Side-chain swaps in a minibinder against an Eikenella acetyltransferase

The target was a GCN5 family acetyltransferase from Eikenella.

Target sequence: MSQSPYPPAAYPEKVGTYPALCHSGGGYFYDDVLEYRVWCHPERGAPDLYEGDDYFHAFATHAEALAFAKGQPGSEAPLVLVRQQEYIDEPQPGTFIRRTGERITEWLPEWLENSRRQPGSIEAFLA

Starting binder sequence: SRGGYMEDLAKLVRSLPPEYRQFFIERFAGYLKEKFRKLSEEKRKELVEKLVEVYKEKGPKYDLDNKEDKQKFHLIVLEVIESQ

Folding the sequences together gives this model.
Amino acid sequence: MSQSPYPPAAYPEKVGTYPALCHSGGGYFYDDVLEYRVWCHPERGAPDLYEGDDYFHAFATHAEALAFAKGQPGSEAPLVLVRQQEYIDEPQPGTFIRRTGERITEWLPEWLENSRRQPGSIEAFLA
Amino acid sequence: SRGGYMEDLAKLVRSLPPEYRQFFIERFAGYLKEKFRKLSEEKRKELVEKLVEVYKEKGPKYDLDNKEDKQKFHLIVLEVIESQ
Repeated sequence: MSQSPYPPAAYPEKVGTYPALCHSGGGYFYDDVLEYRVWCHPERGAPDLYEGDDYFHAFATHAEALAFAKGQPGSEAPLVLVRQQEYIDEPQPGTFIRRTGERITEWLPEWLENSRRQPGSIEAFLA
Repeated sequence: SRGGYMEDLAKLVRSLPPEYRQFFIERFAGYLKEKFRKLSEEKRKELVEKLVEVYKEKGPKYDLDNKEDKQKFHLIVLEVIESQ
């Protein structure tokens, strides 16, 4: 029985097609899980596939990513790539601003807990 | 190389006592992610140690279910983050 609480990729057919470069901010809410990523580091024992460069493998589920990471020396624990359509920015301590506009960013899987954007989520956060 | 900054962030979250993890995720996740991305490996590891210490030493002095205490502790943690 699976113990992963994390959603599978919303668009399984697109797993592995997203760019490595993504937005750096957190944003507090997500709209979709896009893929789970396991970054691999040749300098830490992962296979050297791209002339010494780090690389990642993408997966549709956290369980698949975790199983791969456990079996791959030189890898990180899974990260998750999310799509955000509306989110919270914090440009200064204590200042919260709604932002709109599609972006993708990497999160820790733990951040998915209670962070799915629903109608009213942004308003409730800002109240 | 990416530098492993997300690994350091994960270590921090997992080193916090369970009662502080959700508060940290809700209040600091995006902010600290951006900070860790810009810090050197040495500074990230130092900040992890300082933040764990702040939660252990000062966290019990604040009731995180109380709005005023939550905000006060939030500012204390931010000051530590900004000192790096």

Every structure and outcome described here was computed, and none was measured.

The first candidate swapped the binder's Leu78 to Arg and was predicted to be a better binder. Leucine, in helix 4, had rested against the target's Pro93. Arginine kept that contact and added a salt bridge to the target's Glu90, while the binder's His74 gained a hydrogen bond to Glu90 and its Leu75 settled against Pro93. A long side chain with a charged tip probably suited this loop's mix of nonpolar and acidic surface. This design became the incumbent.

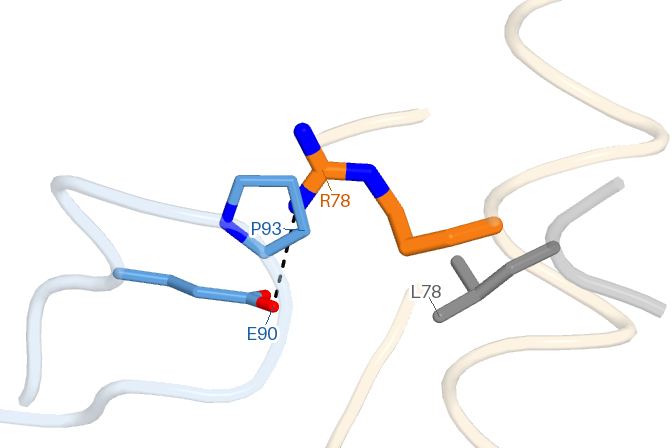
Leu78 to Arg beside the target's Glu90 and Pro93, with the old side chain gray, the new one orange and target residues blue. Throughout, dashed lines are the polar contacts of just the one model drawn; the text counts only contacts that most of the models share.

Ala10 to Lys, in helix 1, was predicted to be strongly affinity-reducing. Alanine had sat against the target's Leu108, and with lysine the binder could no longer be placed reliably. There may have been too little room for a long, charged side chain. The swap was dropped.

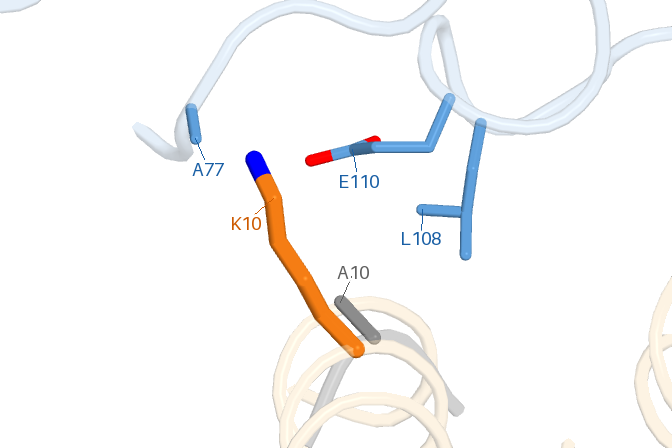
Ala10 to Lys near the target's Ala77, Leu108 and Glu110.

Glu26 to Gln, in helix 2, was roughly binding-neutral in the prediction. Glutamate had only grazed the target's Tyr28 and Phe125, and glutamine did likewise while also brushing Asn114. The negative charge seemed to matter little, and the incumbent stayed.

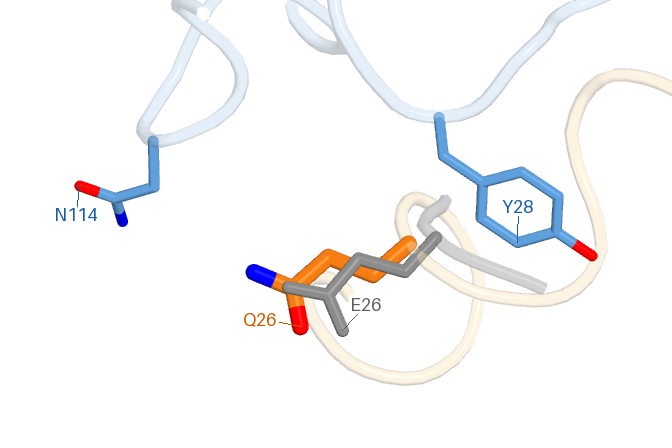
Glu26 to Gln near the target's Tyr28 and Asn114.

Relative to the incumbent, Gln71 to Arg with Arg78 to Ile was predicted to disfavor complex formation. Position 71 lost its faint contact with the target's Gly94. Isoleucine still lay against the target's Pro93 but could not form the salt bridge to Glu90, and the binder's Leu75 left Pro93. Losing the bridge was a plausible cause, though the swaps were not separated. Neither was kept.

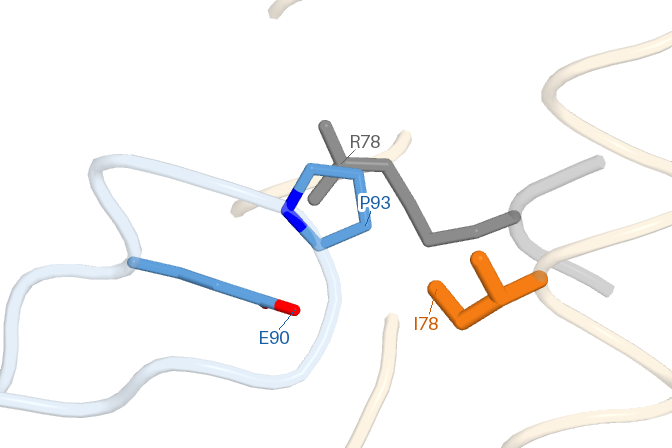
Arg78 to Ile beside the target's Glu90 and Pro93.

With Val13 to Thr and Lys33 to Gln, the modelled grip tightened. Valine in helix 1 had only skimmed the target's Leu108 and Trp111, whereas similarly sized threonine hydrogen-bonded to Trp111. Lysine in helix 2 had bonded to the target's backbone at Ser24 and Glu106. Glutamine bonded at Gly25 and Glu106, stayed against Ser24 and also leaned on Trp111. Either swap could have supplied the gain, and both entered the incumbent.

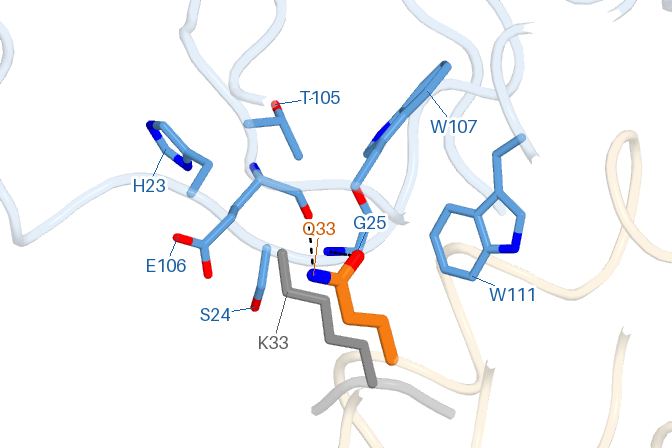
Lys33 to Gln among target residues including Ser24, Gly25, Glu106 and Trp111.

Arg2 to Tyr with Arg78 to Pro gave a far worse predicted binder, with no dependable placement. Arg2, in the binder's opening loop, had touched the target's Trp39 and His41, made a backbone hydrogen bond with Asp54, and formed salt bridges with Glu76 and Glu106. Arg78 had held the target's Glu90 and Pro93. The pair removed positive charge from two acidic patches, and proline may also have disrupted helix 4. Both were discarded.

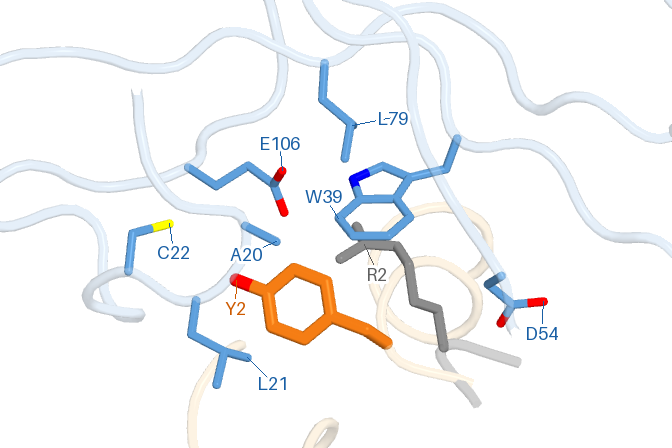
Arg2 to Tyr near target residues including Trp39, Asp54 and Glu106.

Tyr20 to Phe with Phe73 to Leu was predicted to be affinity-enhancing. Neither position, in helices 2 and 4 respectively, made lasting contact with the target before or after. The binder's Ser1 gained a hydrogen bond to the target's Asp54, but local contacts did not explain the improvement. A change in the binder's own packing was one possibility. Both swaps joined the incumbent.

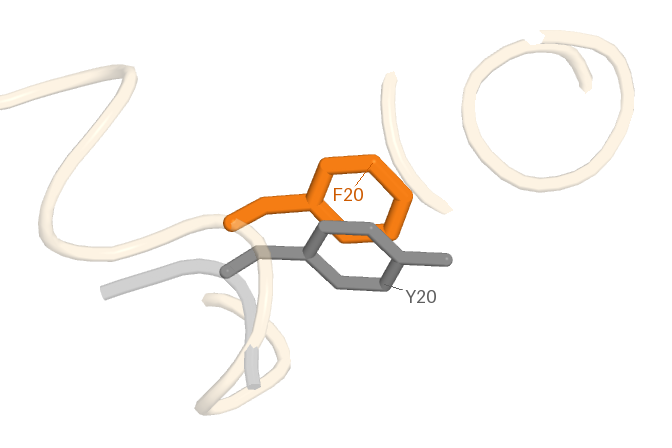
Tyr20 to Phe, with no target residue close enough to draw.

Arg27 to Lys with Glu82 to Arg was a large loss for predicted binding and left the binder's placement uncertain. Arg27, in helix 2, had lain against the target's Phe96 and Phe125, while Glu82, in helix 4, had hardly reached Pro93. Lysine keeps the charge but lacks the flat guanidinium group that packs well on aromatic rings. That may have mattered, as may the charge reversal at 82. The incumbent stayed.

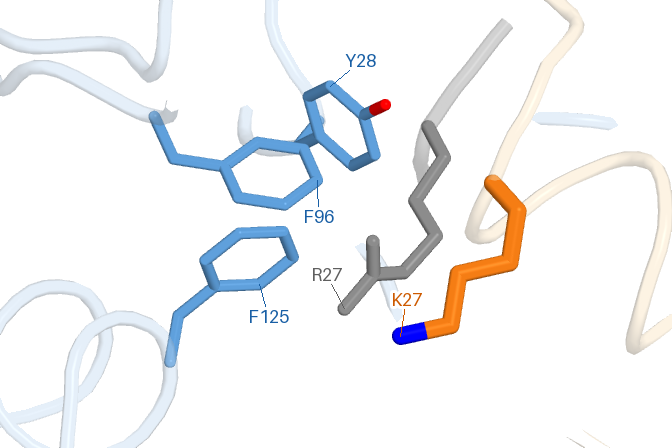
Arg27 to Lys near the target's Tyr28, Phe96 and Phe125.

Met6 to Phe, in helix 1, seemed to disfavor complex formation in the model. Methionine had nestled against the target's Leu79, Trp107 and Leu108. Phenylalanine touched all of these and Glu106 too, but the binder's Glu7 lost its packing against the target's Glu76. A rigid ring probably fitted less well than a flexible chain, despite touching more residues. Methionine was retained.

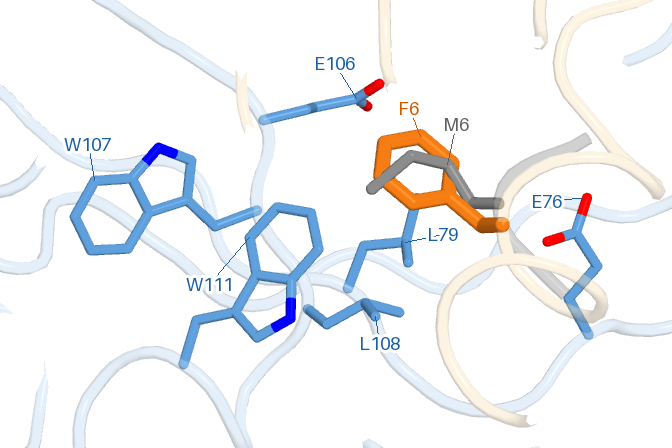
Met6 to Phe among target residues including Leu79, Glu106, Trp107 and Leu108.

The predicted grip of the candidate carrying Ile25 to Leu and Glu26 to Ile loosened greatly. In helix 2, position 25 stayed against the target's Trp111 and added Glu110. Position 26, which by then rested on the target's Tyr28 and Phe125, kept only Phe125. The binder's Arg27 gained a backbone hydrogen bond with Tyr28, and its Glu7 no longer sat close to the target's like-charged Glu76. These mixed changes did not account for so large a drop. Neither swap was kept.

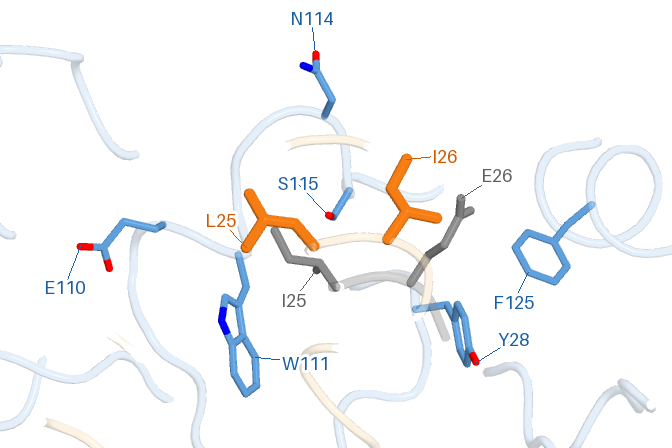
Ile25 to Leu and Glu26 to Ile near target residues including Tyr28, Glu110, Trp111 and Phe125.

Ala10 to Val with Arg78 to Lys made a far worse predicted binder, with no convincing bound arrangement. Branched valine may have crowded the target's Leu108, as suspected for lysine earlier. At 78, lysine kept the charge but may not have matched arginine's hold on the target's Glu90 and Pro93. The effects could not be separated, and both swaps were dropped.

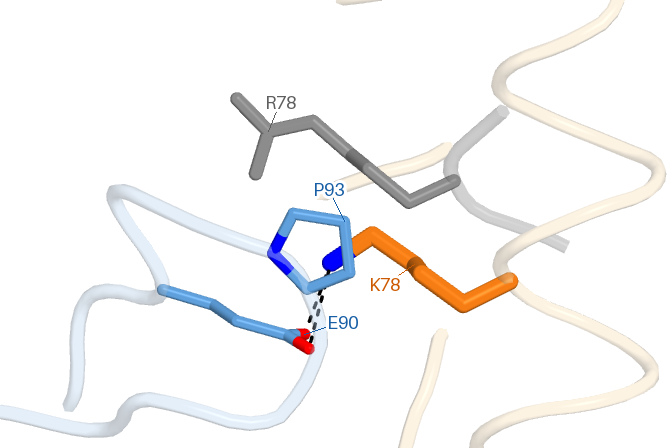
Arg78 to Lys beside the target's Glu90 and Pro93.

Met6 to Trp with Arg78 to Phe was computed to be affinity-reducing. Tryptophan kept methionine's contacts and added the target's Glu106 and Trp111. However, the binder's Arg2 lost its links to the target's Asp54 and Glu76, and the binder's Glu7 lost its salt bridge to the target's Arg44. Phenylalanine kept Pro93 but gave up the bridge to Glu90. Extra nonpolar bulk apparently did not repay these polar losses, and the incumbent stayed.

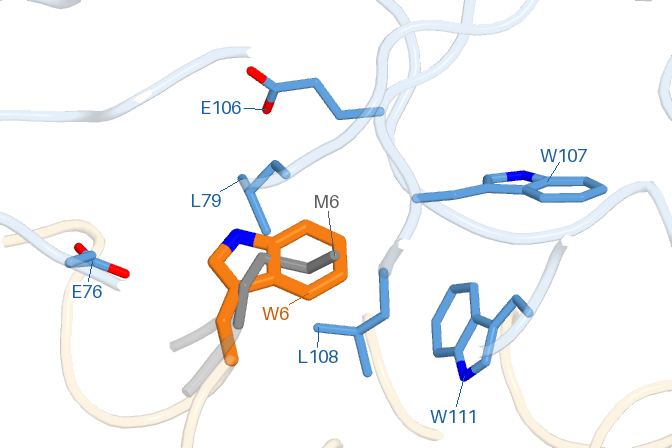
Met6 to Trp among target residues including Leu79, Glu106, Trp107, Leu108 and Trp111.

Lys11 to Glu with Arg37 to Lys was about binding-neutral in the model. Position 11, in helix 1, had no persistent target contact with either charge. Arg37, in helix 2, had brushed the target's Cys22 and Ser24, and lysine hydrogen-bonded to Ser24 without evident benefit. Neither swap was adopted.

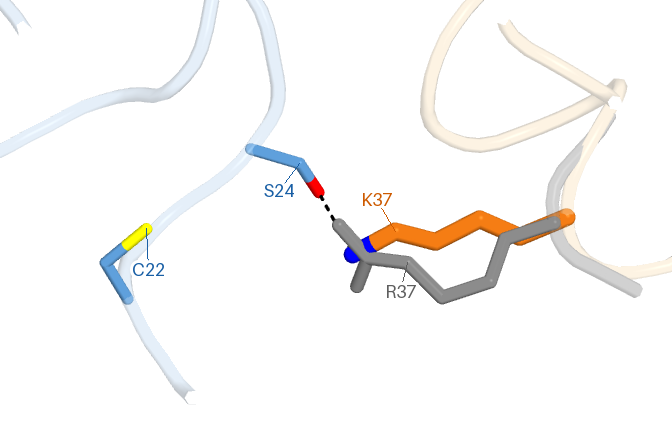
Arg37 to Lys near the target's Cys22 and Ser24.

Arg27 to Lys with Glu34 to Asp was predicted to strongly disfavor complex formation. Lysine left the target's Phe96 and Phe125, making a backbone hydrogen bond with Tyr28 instead. Aspartate, also in helix 2, stayed against the target's Ser24 and added a hydrogen bond to it, while the binder's Gln71 lost its bond to the target's Gly94 backbone. This pointed again toward arginine's aromatic contacts, though Lys27 was never tested alone. Both swaps were discarded.

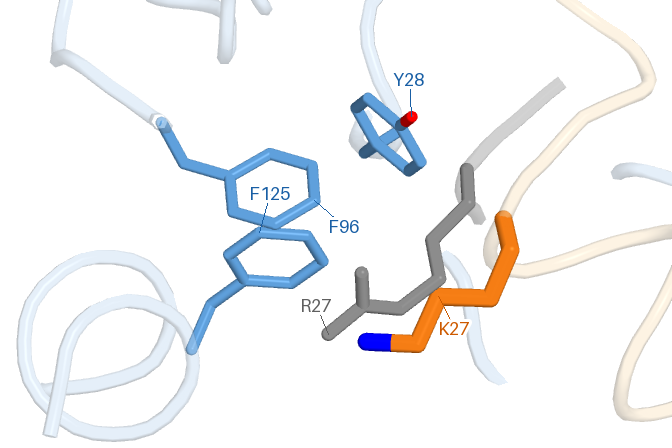
Arg27 to Lys near the target's Tyr28, Phe96 and Phe125.

With Arg37 to Lys alone, the modelled grip neither tightened nor loosened appreciably. Lysine again turned a glancing contact into a hydrogen bond with the target's Ser24, while the binder's Ser1 lost its bond to the target's Asp54. Either basic residue seemed acceptable, and arginine stayed.

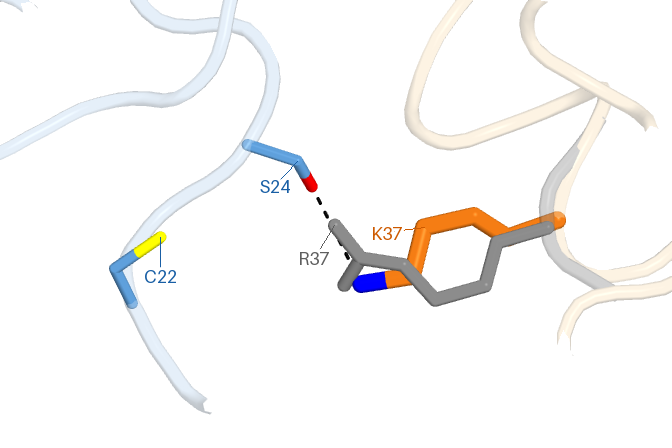
Arg37 to Lys beside the target's Cys22 and Ser24.

Gly4 to Ala with Met6 to Tyr gave a far worse predicted binder. Position 4, in the opening loop, lost its light contact with the target's Glu76. Tyrosine kept the target's Leu79 and Leu108 and hydrogen-bonded to Glu106, but left Trp107. The binder shifted, its Ser1 parting from the target's Asp54 and its Arg2 from Glu76. Another ill-fitting ring at 6 or a stiffer loop could have been responsible. Neither swap was kept.

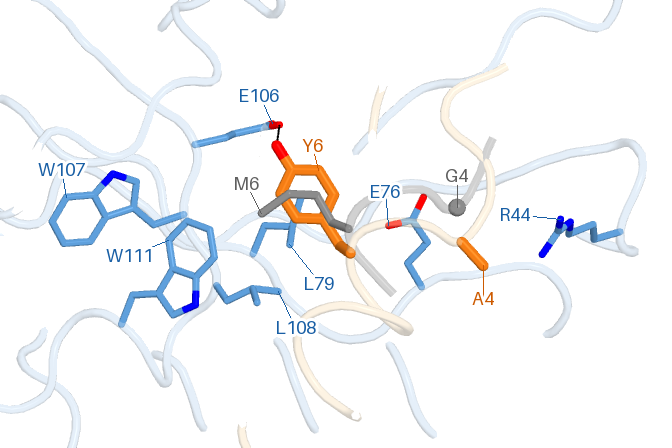
Gly4 to Ala and Met6 to Tyr near target residues including Glu76, Leu79, Glu106, Trp107 and Leu108.

Glu7 to Val with Ala29 to Leu was predicted to be strongly affinity-reducing. Valine in helix 1 removed an unfavorable approach to the target's Glu76, but also the packing there and the salt bridge to Arg44. The binder's Arg2 lost its bridge to Glu76 too. Leucine in helix 2 touched the target's Trp111 as alanine had, perhaps crowding it. The incumbent stayed.

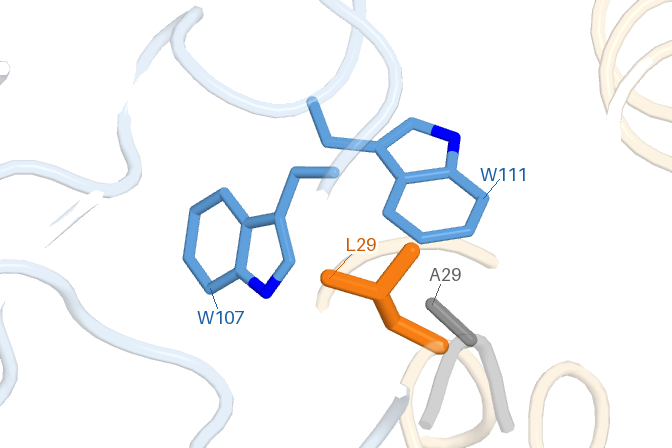
Ala29 to Leu beside the target's Trp107 and Trp111.

Thr13 to Val with Glu34 to Ser was a large loss for predicted binding. Valine could not keep threonine's hydrogen bond to the target's Trp111, and serine traded packing against the target's Ser24 for a hydrogen bond. The binder's Arg78 gained packing on the target's Glu90, but its Arg27 left Phe125. The result was consistent with a useful hydroxyl at 13, without isolating it. Both swaps were dropped.

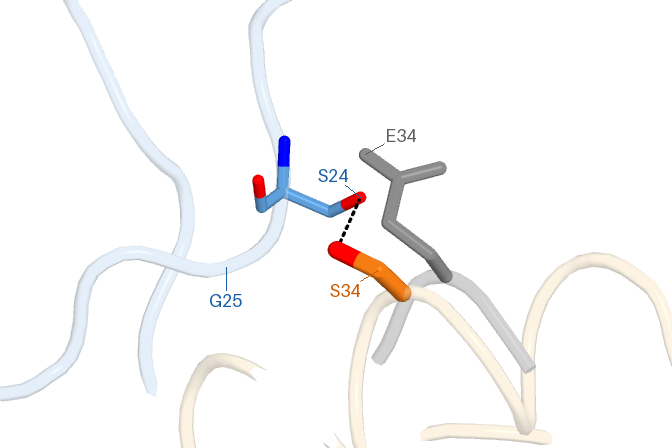
Glu34 to Ser near the target's Ser24 and Gly25.

The best design overall carried Val13 to Thr, Tyr20 to Phe, Lys33 to Gln, Phe73 to Leu and Leu78 to Arg. It was predicted to bind far better than the start, with a confidently modelled interface.

Final binder sequence: SRGGYMEDLAKLTRSLPPEFRQFFIERFAGYLQEKFRKLSEEKRKELVEKLVEVYKEKGPKYDLDNKEDKQKLHLIVREVIESQ

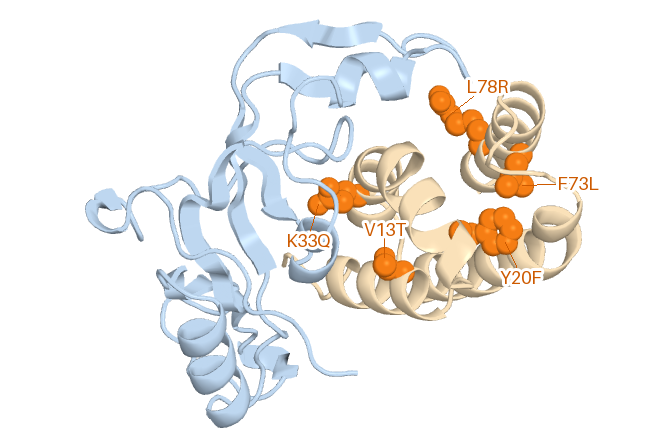
The whole final complex, with the target pale blue, the binder pale orange and side chains that differ from the start as orange spheres.

The predictions favored a close fit to the target's hydrophobic patch of Leu79, Trp107, Leu108 and Trp111. On the binder, that meant flexible methionine at 6 and small alanine at 10, with Leu9, Ile25 and Ala29 against Trp111. Thr13 and Gln33, favored as a pair, added neutral hydrogen-bonding groups directed at Trp111 and the nearby target backbone.

Around that patch, the predictions favored complementary charges: the binder's Arg78 at the target's Glu90, Arg2 at Glu76 and Glu106, and Glu7 at Arg44. The binder's Arg27 lay against the target's Phe96 and Phe125, and its Glu34 against Ser24. Of these, only Arg78 was supported by a single swap. Phe20 and Leu73 helped as a pair from outside the interface.

The predictions argued against aromatic rings at binder position 6, larger side chains at 10 and, less directly, replacing the arginines at 2, 27 and 78. Glutamine at 26 and lysine at 37 were tolerated. Extra contacts alone did not ensure better predicted binding, especially when existing ones were lost along the way.